# Editing a minibinder against an RloB domain-containing protein

The surface this binder covered ran from a loop near the target's N-terminus across several strands to neighbouring helices, mixing charged side chains with hydrophobic patches. The target was an RloB domain-containing protein from Puniceicoccales, and the binder was a helical miniprotein of 71 residues. All structures and binding outcomes here were computed, not measured.

Target sequence: MSRSNPFNQKTRQIQHTTLIVVEGDTELALVKYLRALCGRNCGTRVSPENAHGGSGDVVLEMAIKLGKDFDARACIYDMDRAPKLKKHIRKAKQLGIHEIKSTPCIEALLLEILGEKVPASTDDCKRAMQRILGEDSLTEIPTFEKYFPKELIERRKSEVPQLDVLMGLINRNSKK

Starting binder: QSLEEYAFREAYQFMYKYALKRRKNGEADEFDEEFIKEFREYLKEALKLYKKEGKSGSKGSKLLKKLLKLN

Here is the predicted structure of the unmutated complex.
Amino acid sequence: MSRSNPFNQKTRQIQHTTLIVVEGDTELALVKYLRALCGRNCGTRVSPENAHGGSGDVVLEMAIKLGKDFDARACIYDMDRAPKLKKHIRKAKQLGIHEIKSTPCIEALLLEILGEKVPASTDDCKRAMQRILGEDSLTEIPTFEKYFPKELIERRKSEVPQLDVLMGLINRNSKK
Amino acid sequence: QSLEEYAFREAYQFMYKYALKRRKNGEADEFDEEFIKEFREYLKEALKLYKKEGKSGSKGSKLLKKLLKLN
Repeated sequence: MSRSNPFNQKTRQIQHTTLIVVEGDTELALVKYLRALCGRNCGTRVSPENAHGGSGDVVLEMAIKLGKDFDARACIYDMDRAPKLKKHIRKAKQLGIHEIKSTPCIEALLLEILGEKVPASTDDCKRAMQRILGEDSLTEIPTFEKYFPKELIERRKSEVPQLDVLMGLINRNSKK
Repeated sequence: QSLEEYAFREAYQFMYKYALKRRKNGEADEFDEEFIKEFREYLKEALKLYKKEGKSGSKGSKLLKKLLKLN
């Protein structure tokens, strides 16, 4: 069967596709890192796409317009720049687009993963994260490996709801 | 039977074009490079099947050739 149709052999390996649209470079690196942790047997090919610092409306619009043919679609955005246009919010729900919301910002989610106190304001979250990172920047996979090792991610996913959802999107073969 | 489905899925074309754009900008990672290689092999096999089925002049064959020429 599979030998007579080379498309079946190729597409079985990457048949399921997942679009994850992210707000900026930190979120992009996070998704790429989590994809790398999953390895080859994730059950989906994750396409992480950067909205280049756009607001939640830009992120949703990108997922709505560019994700039409993807088997699953998700967005990661900061609640301090949440989507405001009702048409985007309604259409995203209608299409079943998963929304990974960081309150107030991505640094809050990262602090929660680390088990640190999560300040209420964006500026305080960024300062708290910066104190942990020193001169490092969470825009590259090696930096994520240093501060968010695999063992930490695996331990924390059951306790951090947005991480658990994101991991489930990246690894379709994971248990729930 | 579903040859057009895989070659013409907008998701695959999207991932291909964006991976190529990232490669051009020096931003492609190993997943991008693997996908470009795999999708090009897929396109070539689709063209072979189109030729076998007598569809060399079809819209599908022309699109497959166009996609293979992208860099």

At the start, the binder's second helix lay against target T17, E49, D69 and F70, among others. The following loop and third helix offered acidic side chains to target K10, K32, R35 and R45, while binder L3, Y6 and Y42 gathered around target F7. Each design was built from, and compared with, the incumbent, meaning the best design so far.

## D to E at position 29

Binder D29, in the loop before helix 3, formed salt bridges with target K32 and R35. Following the edit to E, the complex showed impaired predicted binding. The variant could not be placed reliably, so its contacts were unknown. Since the charge was preserved, the extra methylene may have carried the carboxylate out of position.

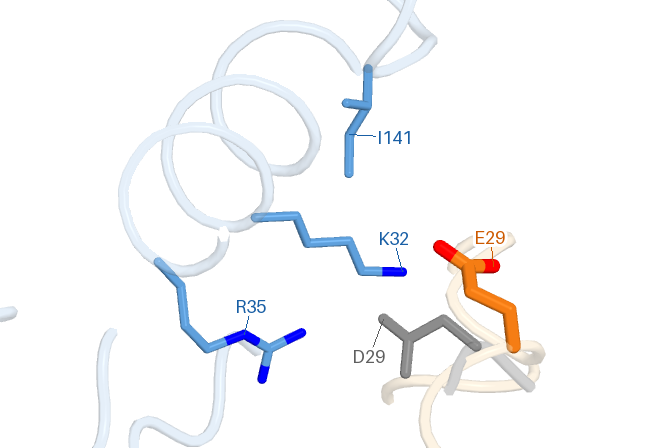
D to E at position 29, laid onto the earlier pose, with the old side chain gray, the new one orange and target K32, R35 and I141 blue. These views use one predicted model apiece and draw its polar contacts as dashes; the text goes by what most predictions agree on, which may be fewer bonds.

## A to V at position 11 and E to W at position 38

Binder A11 in helix 2 sat against target D69 and F70, its backbone hydrogen-bonded to D69, while E38 in helix 3 paired with target R45. Once V and W replaced them, binding was expected to decrease relative to the incumbent. No trustworthy pose emerged. Crowding at position 11 or the missing charge at 38 could each have been responsible.

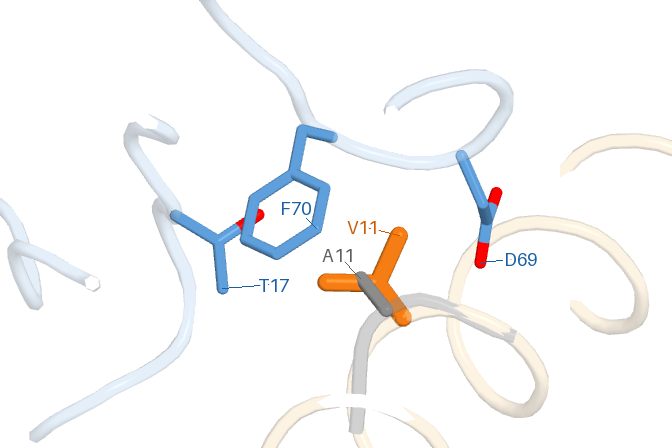
A to V at position 11, laid onto the earlier pose, with target T17, D69 and F70.

## A to F at position 46

Binder A46 in helix 3 only grazed target F7. The modelled grip of the F variant neither tightened nor loosened. The new ring found no lasting partner, which probably explained the tie. Elsewhere, binder Y6 reached target I14 and binder R9 hydrogen-bonded to target T17, without evident benefit.

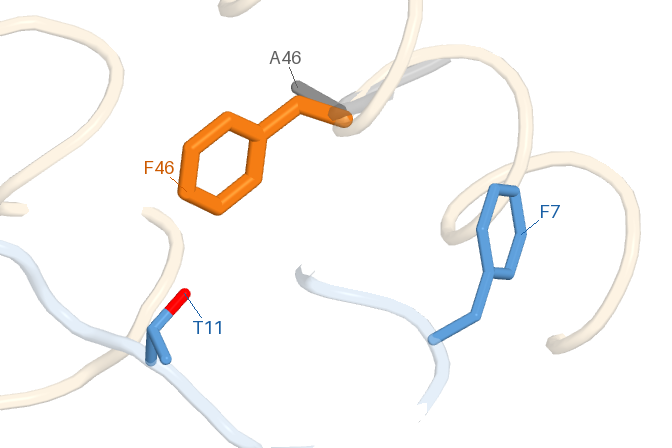
A to F at position 46, with target F7 and T11.

## A to I at position 46

The same alanine, at the fringe of target F7, became a branched isoleucine. In this model, the edit appeared to leave the binder no better or worse at binding. I46 made no persistent contact, the pose shifted, and binder Y42 came away from target F7, suggesting that this contact was dispensable.

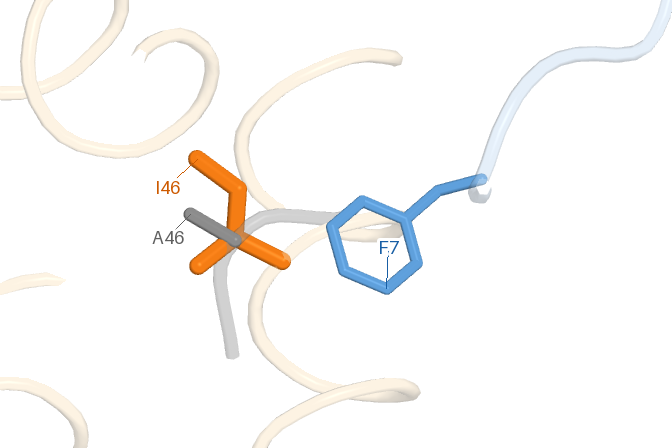
A to I at position 46, with target F7.

## A to V at position 46

Valine was a smaller step up from the alanine that brushed target F7. When it was introduced, what we saw was steady predicted binding. V46 did not engage the target either; binder F31 gained target A36 while binder L3 lost target F7. Added hydrophobic bulk at position 46 seemed to have little to rest against.

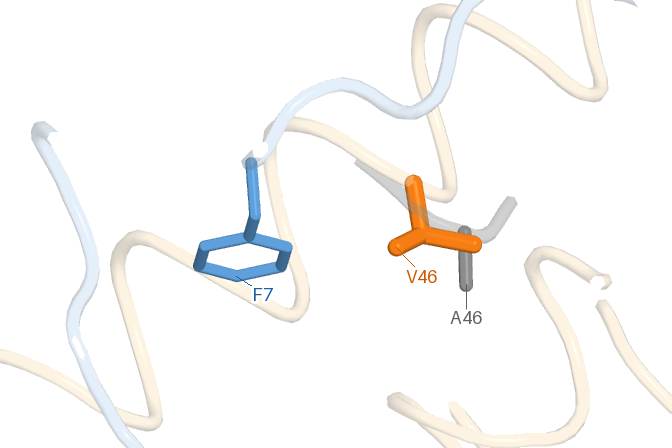
A to V at position 46, with target F7.

## E to I at position 45

Binder E45 in helix 3 made glancing contact with target P6 and F7. Following the edit to I, the complex showed essentially unchanged computed binding. Isoleucine did settle against both residues, a reasonable hydrophobic match, but perhaps this end of the target was too exposed or mobile to reward it.

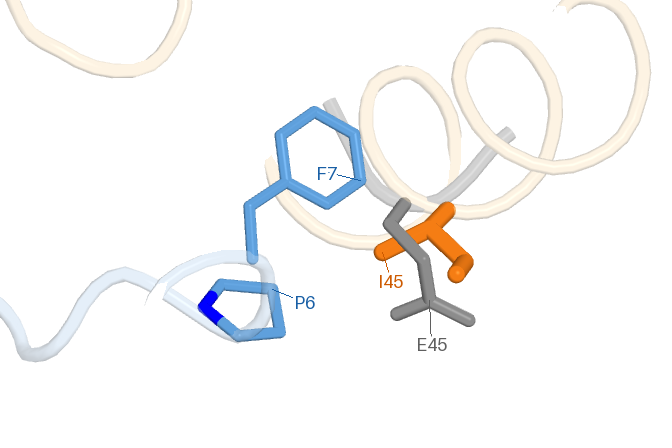
E to I at position 45, with target P6 and F7.

## A to L at position 11 and A to I at position 46

Binder A11 nestled against target D69 and F70, and A46 skimmed target F7. Once the double variant was considered, binding was expected to fall below the incumbent's. Its placement was uncertain. Because I46 alone had been neutral, suspicion fell on L11, which may have been too large for the space, as valine may have been.

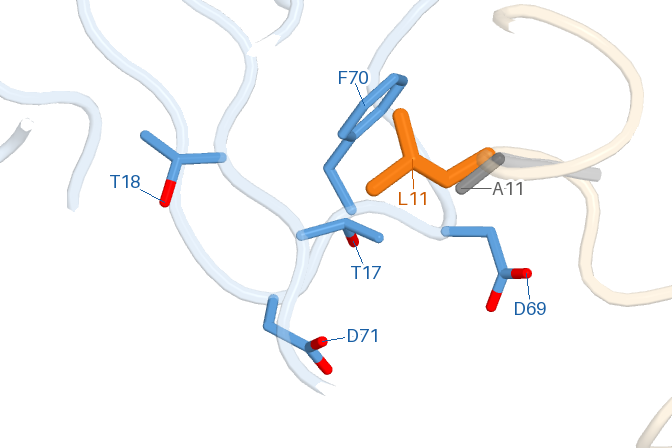
A to L at position 11, laid onto the earlier pose, with target T17, T18, D69, F70 and D71.

## Y to F at position 6

Binder Y6 in helix 1 leaned on target F7, and this edit removed its hydroxyl. The variant's predicted grip neither tightened nor loosened. The ring now lay against target Q13 and I14, and binder R9 gained a hydrogen bond to target T17. The hydroxyl looked unnecessary, and the starting design remained the incumbent.

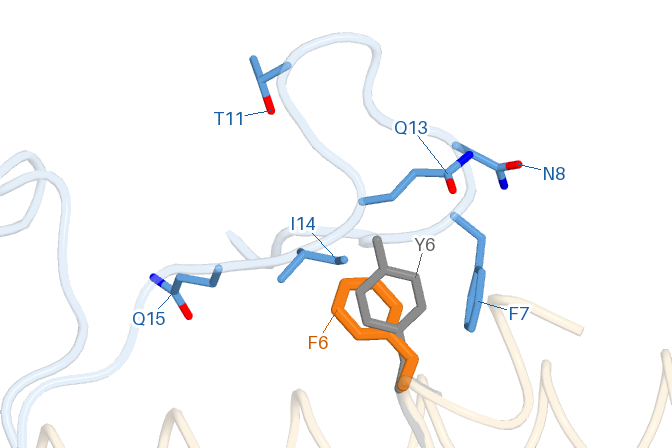
Y to F at position 6, with target F7, N8, T11, Q13, I14 and Q15.

## Y to A at position 42

Binder Y42 in helix 3 also rested on target F7. In this model, cutting it back to alanine appeared to leave the binder better at binding, and the design became the incumbent.

The pose shifted, with A42 now against target R12. Binder Q1 made a backbone-to-backbone hydrogen bond with target R12 and touched I14, binder L3 moved from target F7 to K10, and binder R9 lost its hydrogen bond to the target D69 backbone. Removing the ring plausibly let the target's N-terminal loop fit in a more favorable arrangement.

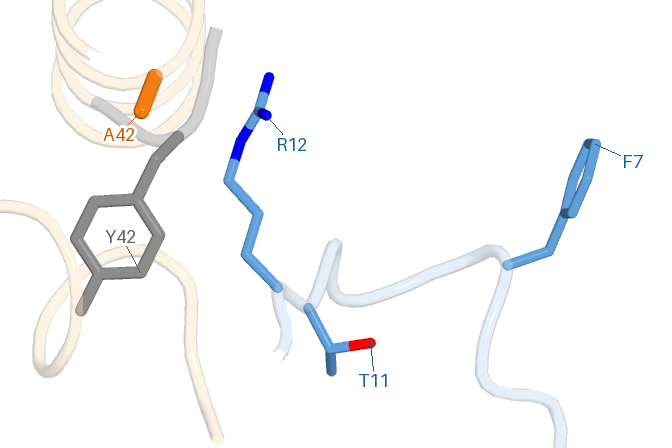
Y to A at position 42, with target F7, T11 and R12.

## R to K at position 22

In the new incumbent, binder R22 in helix 2 lay against target P48, hydrogen-bonded to its backbone and formed a salt bridge with E49. With lysine introduced, what we saw was looser predicted binding. The pose was too uncertain to read. Lysine kept the charge but probably could not reproduce the spread of hydrogen bonds that a guanidinium group offers.

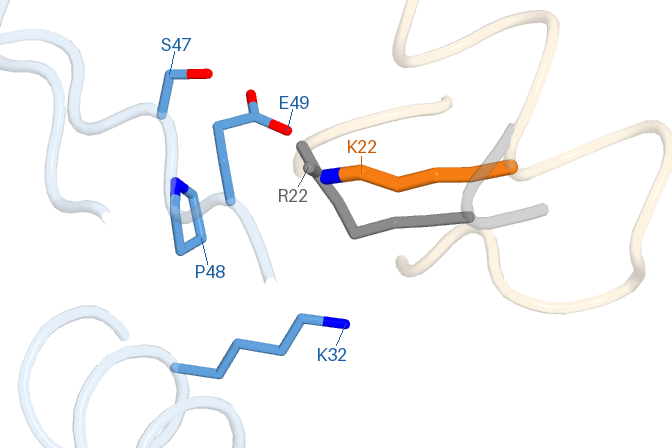
R to K at position 22, with target K32, S47, P48 and E49.

## E to R at position 38

Binder E38 still formed its salt bridge with target R45. Following the reversal to R, the complex showed severely impaired binding in the prediction. No dependable pose was found. The likely cause was that an attraction had become a repulsion between arginines.

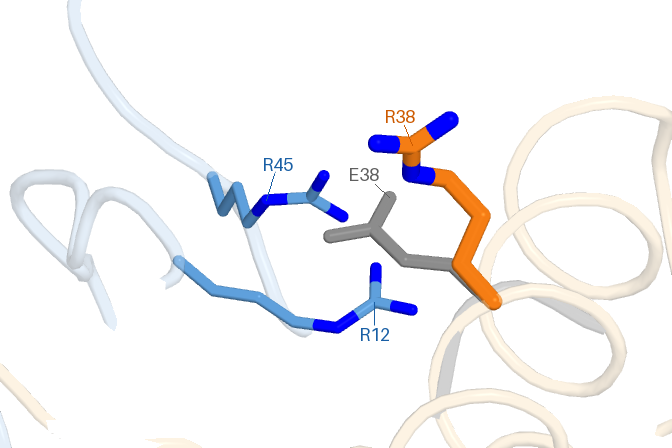
E to R at position 38, laid onto the earlier pose, with target R12 and R45.

## E to I at position 5 and D to Q at position 32

Binder E5 in helix 1 lightly brushed target I14, as D32 in helix 3 did target R35. Once both were replaced, binding was expected to drop far below the incumbent's. The variant had no reliable placement, and such faint original contacts did not explain the size of the loss. Removing two acids near a basic surface may have mattered, but neither edit was tested alone.

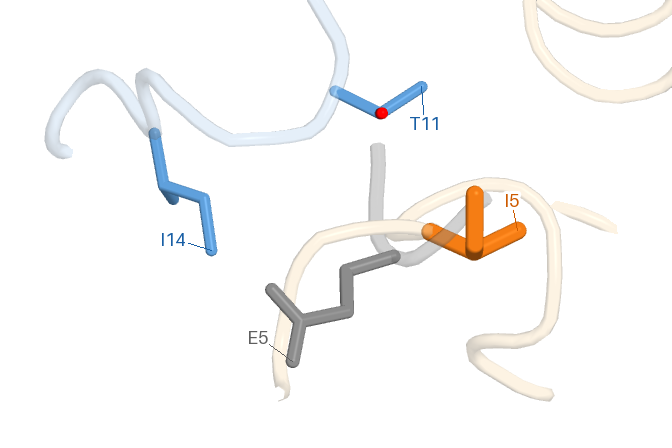
E to I at position 5, with target T11 and I14.

## Y to E at position 6

In this incumbent, binder Y6 lay against target R12. The modelled grip of the E variant loosened. E6 touched and hydrogen-bonded to target N5 in a shifted pose. Binder A7 and F39 met target F7 and binder R9 regained the target D69 backbone, but binder Q1 lost target R12 and I14, and binder L3 lost target K10. An aromatic ring here probably supported the loop arrangement that had arrived with A42.

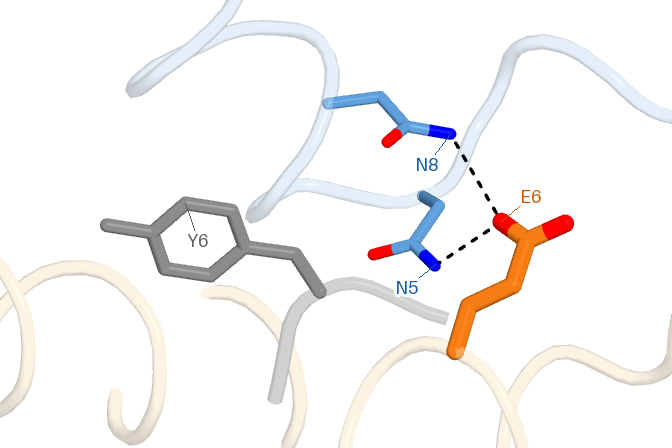
Y to E at position 6, with the old binder laid onto the new pose beside target N5 and N8.

## Y to S at position 18

Binder Y18 in helix 2 pressed against target E49. In this model, serine appeared to leave the binder far better at binding, and the edit was carried forward. S18 hydrogen-bonded to E49, binder E27 gained contact with target L28, and binder F14 lost target L19. A short hydroxyl side chain likely suited the carboxylate better than a bulky ring and let the neighbouring loop approach.

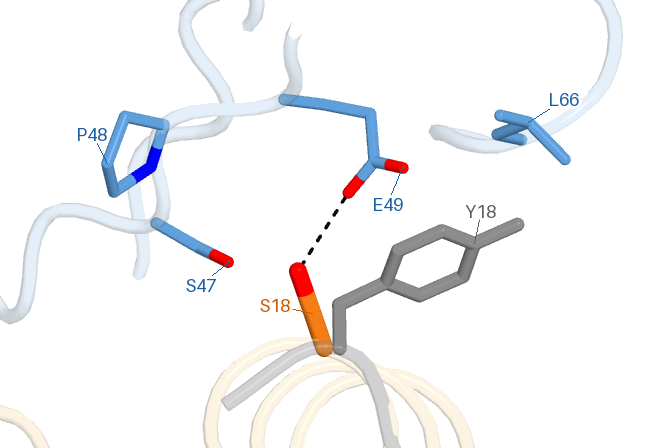
Y to S at position 18, with target S47, P48, E49 and L66.

## K to E at position 48

Binder K48 in helix 3 had no lasting contact with the target. When glutamate was introduced, predicted binding held steady. E48 had no partner either, so the charge reversal was presumably too remote to matter, and it was not kept.

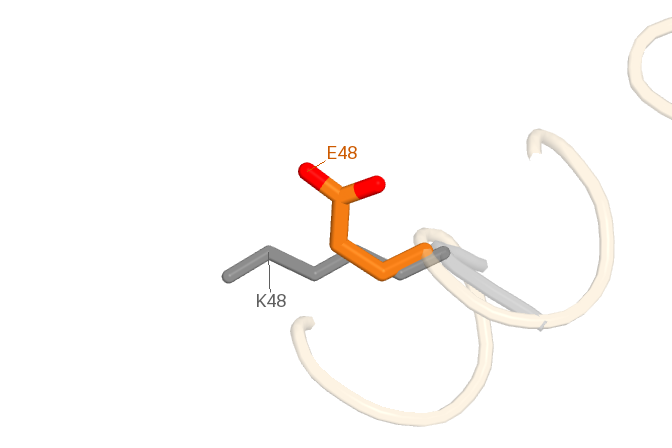
K to E at position 48, with no target residue close enough to draw.

## S to K at position 18

Binder S18 held a hydrogen bond to target E49. Following the edit to K, the complex showed greatly impaired computed binding. Lysine did contact E49 and form a salt bridge, but binder R22 lost its packing and backbone hydrogen bond at target P48. Even relief of a like-charge approach between binder E27 and target D25 did not compensate. Taken with tyrosine, this suggested that small size mattered more here than complementary charge.

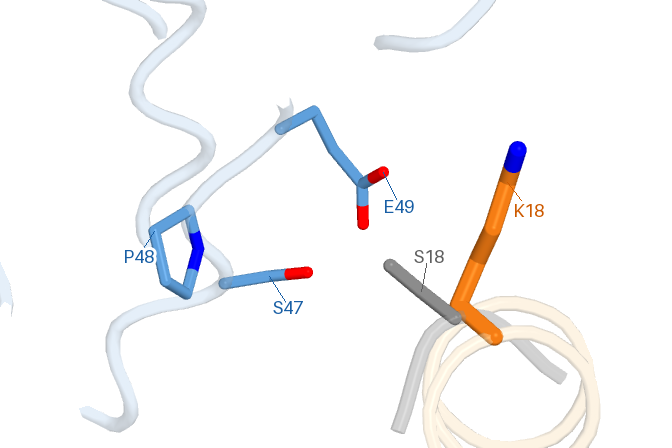
S to K at position 18, with target S47, P48 and E49.

## L to M at position 3 and E to K at position 10

Binder L3 in helix 1 touched target K10 and R12, while binder E10 in helix 2 lay against target D69 and hydrogen-bonded to it through the backbone. Once both edits were made, binding was expected to increase, and this design became the incumbent.

M3 extended its contacts to target T11, and binder K10 stayed against D69 without the hydrogen bond. Binder A11 also lost its bond to D69 but gained target T17. Target R12 left binder A42 and E45 to form a salt bridge with E38. Methionine's flexibility or the removal of an acid beside D69 could have helped, but the two could not be separated.

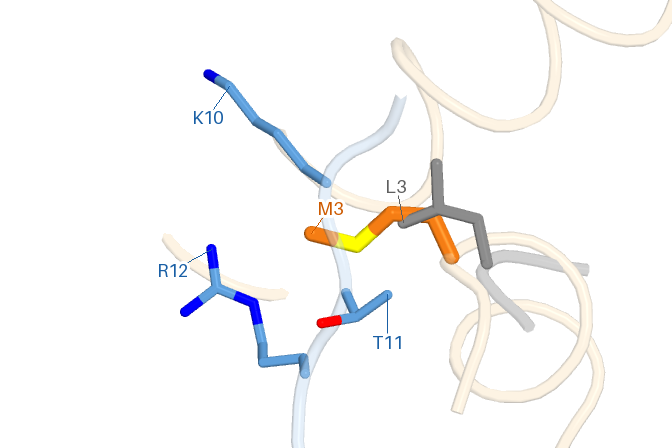
L to M at position 3, with target K10, T11 and R12.

## E to D at position 41

Binder E41 in helix 3 formed salt bridges with target K10 and R12. The predicted grip of the D variant neither tightened nor loosened, so the incumbent stayed. The shorter acid kept only R12, suggesting that the bridge to target K10 added little.

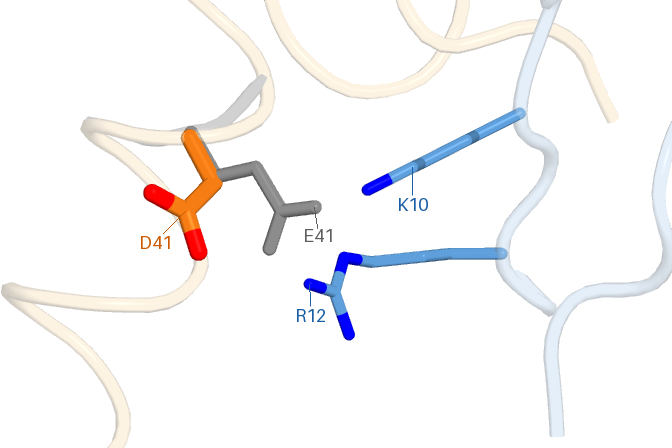
E to D at position 41, with target K10 and R12.

## The best design and what the predictions favored

The best design carried Y to A at position 42, Y to S at position 18, L to M at position 3 and E to K at position 10. It was predicted to bind far better than the start, with a confidently modelled interface.

Final binder: QSMEEYAFRKAYQFMYKSALKRRKNGEADEFDEEFIKEFREALKEALKLYKKEGKSGSKGSKLLKKLLKLN

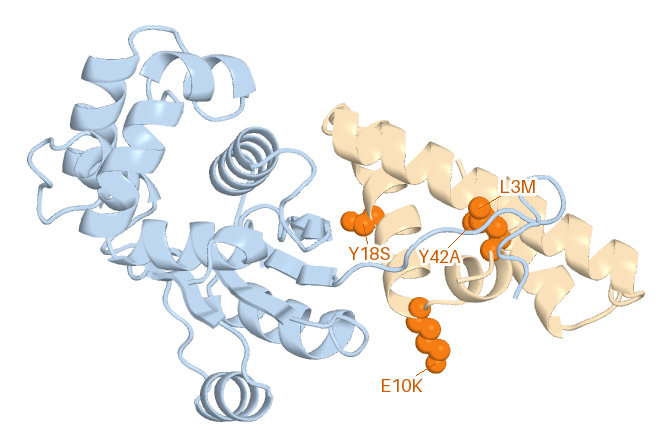
The whole final complex, with the target pale blue, the binder pale orange and side chains that differ from the start as orange spheres.

The predictions favored a close-fitting helix 2, with binder A11, Y12, F14 and M15 covering the patch around target T17 and F70. Of these, only position 11 was varied, and both designs that enlarged it fared worse. Near target P48 and E49, the preference was for a small hydrogen-bonding serine at position 18 and arginine over lysine at 22.

They also favored acids facing the target's basic residues: binder D29 and D32 at target R35, E38 at target R12 and R45, and E or D at position 41 near R12. Binder E30 and E34 paired with target R40 but went untested. Along the target's N-terminal loop, the best modelled fit came with alanine at 42, an aromatic ring at 6, and M3, introduced together with K10.

The changes to avoid, by these predictions, were bulk at positions 11, 18 and 42, a longer acid at 29, an acid at 6, a positive charge at 38, and the joint loss of the acids at 5 and 32. Single edits at 45, 46 and 48 made little difference. On this surface, trimming a large side chain did more for predicted binding than adding hydrophobic bulk at the rim.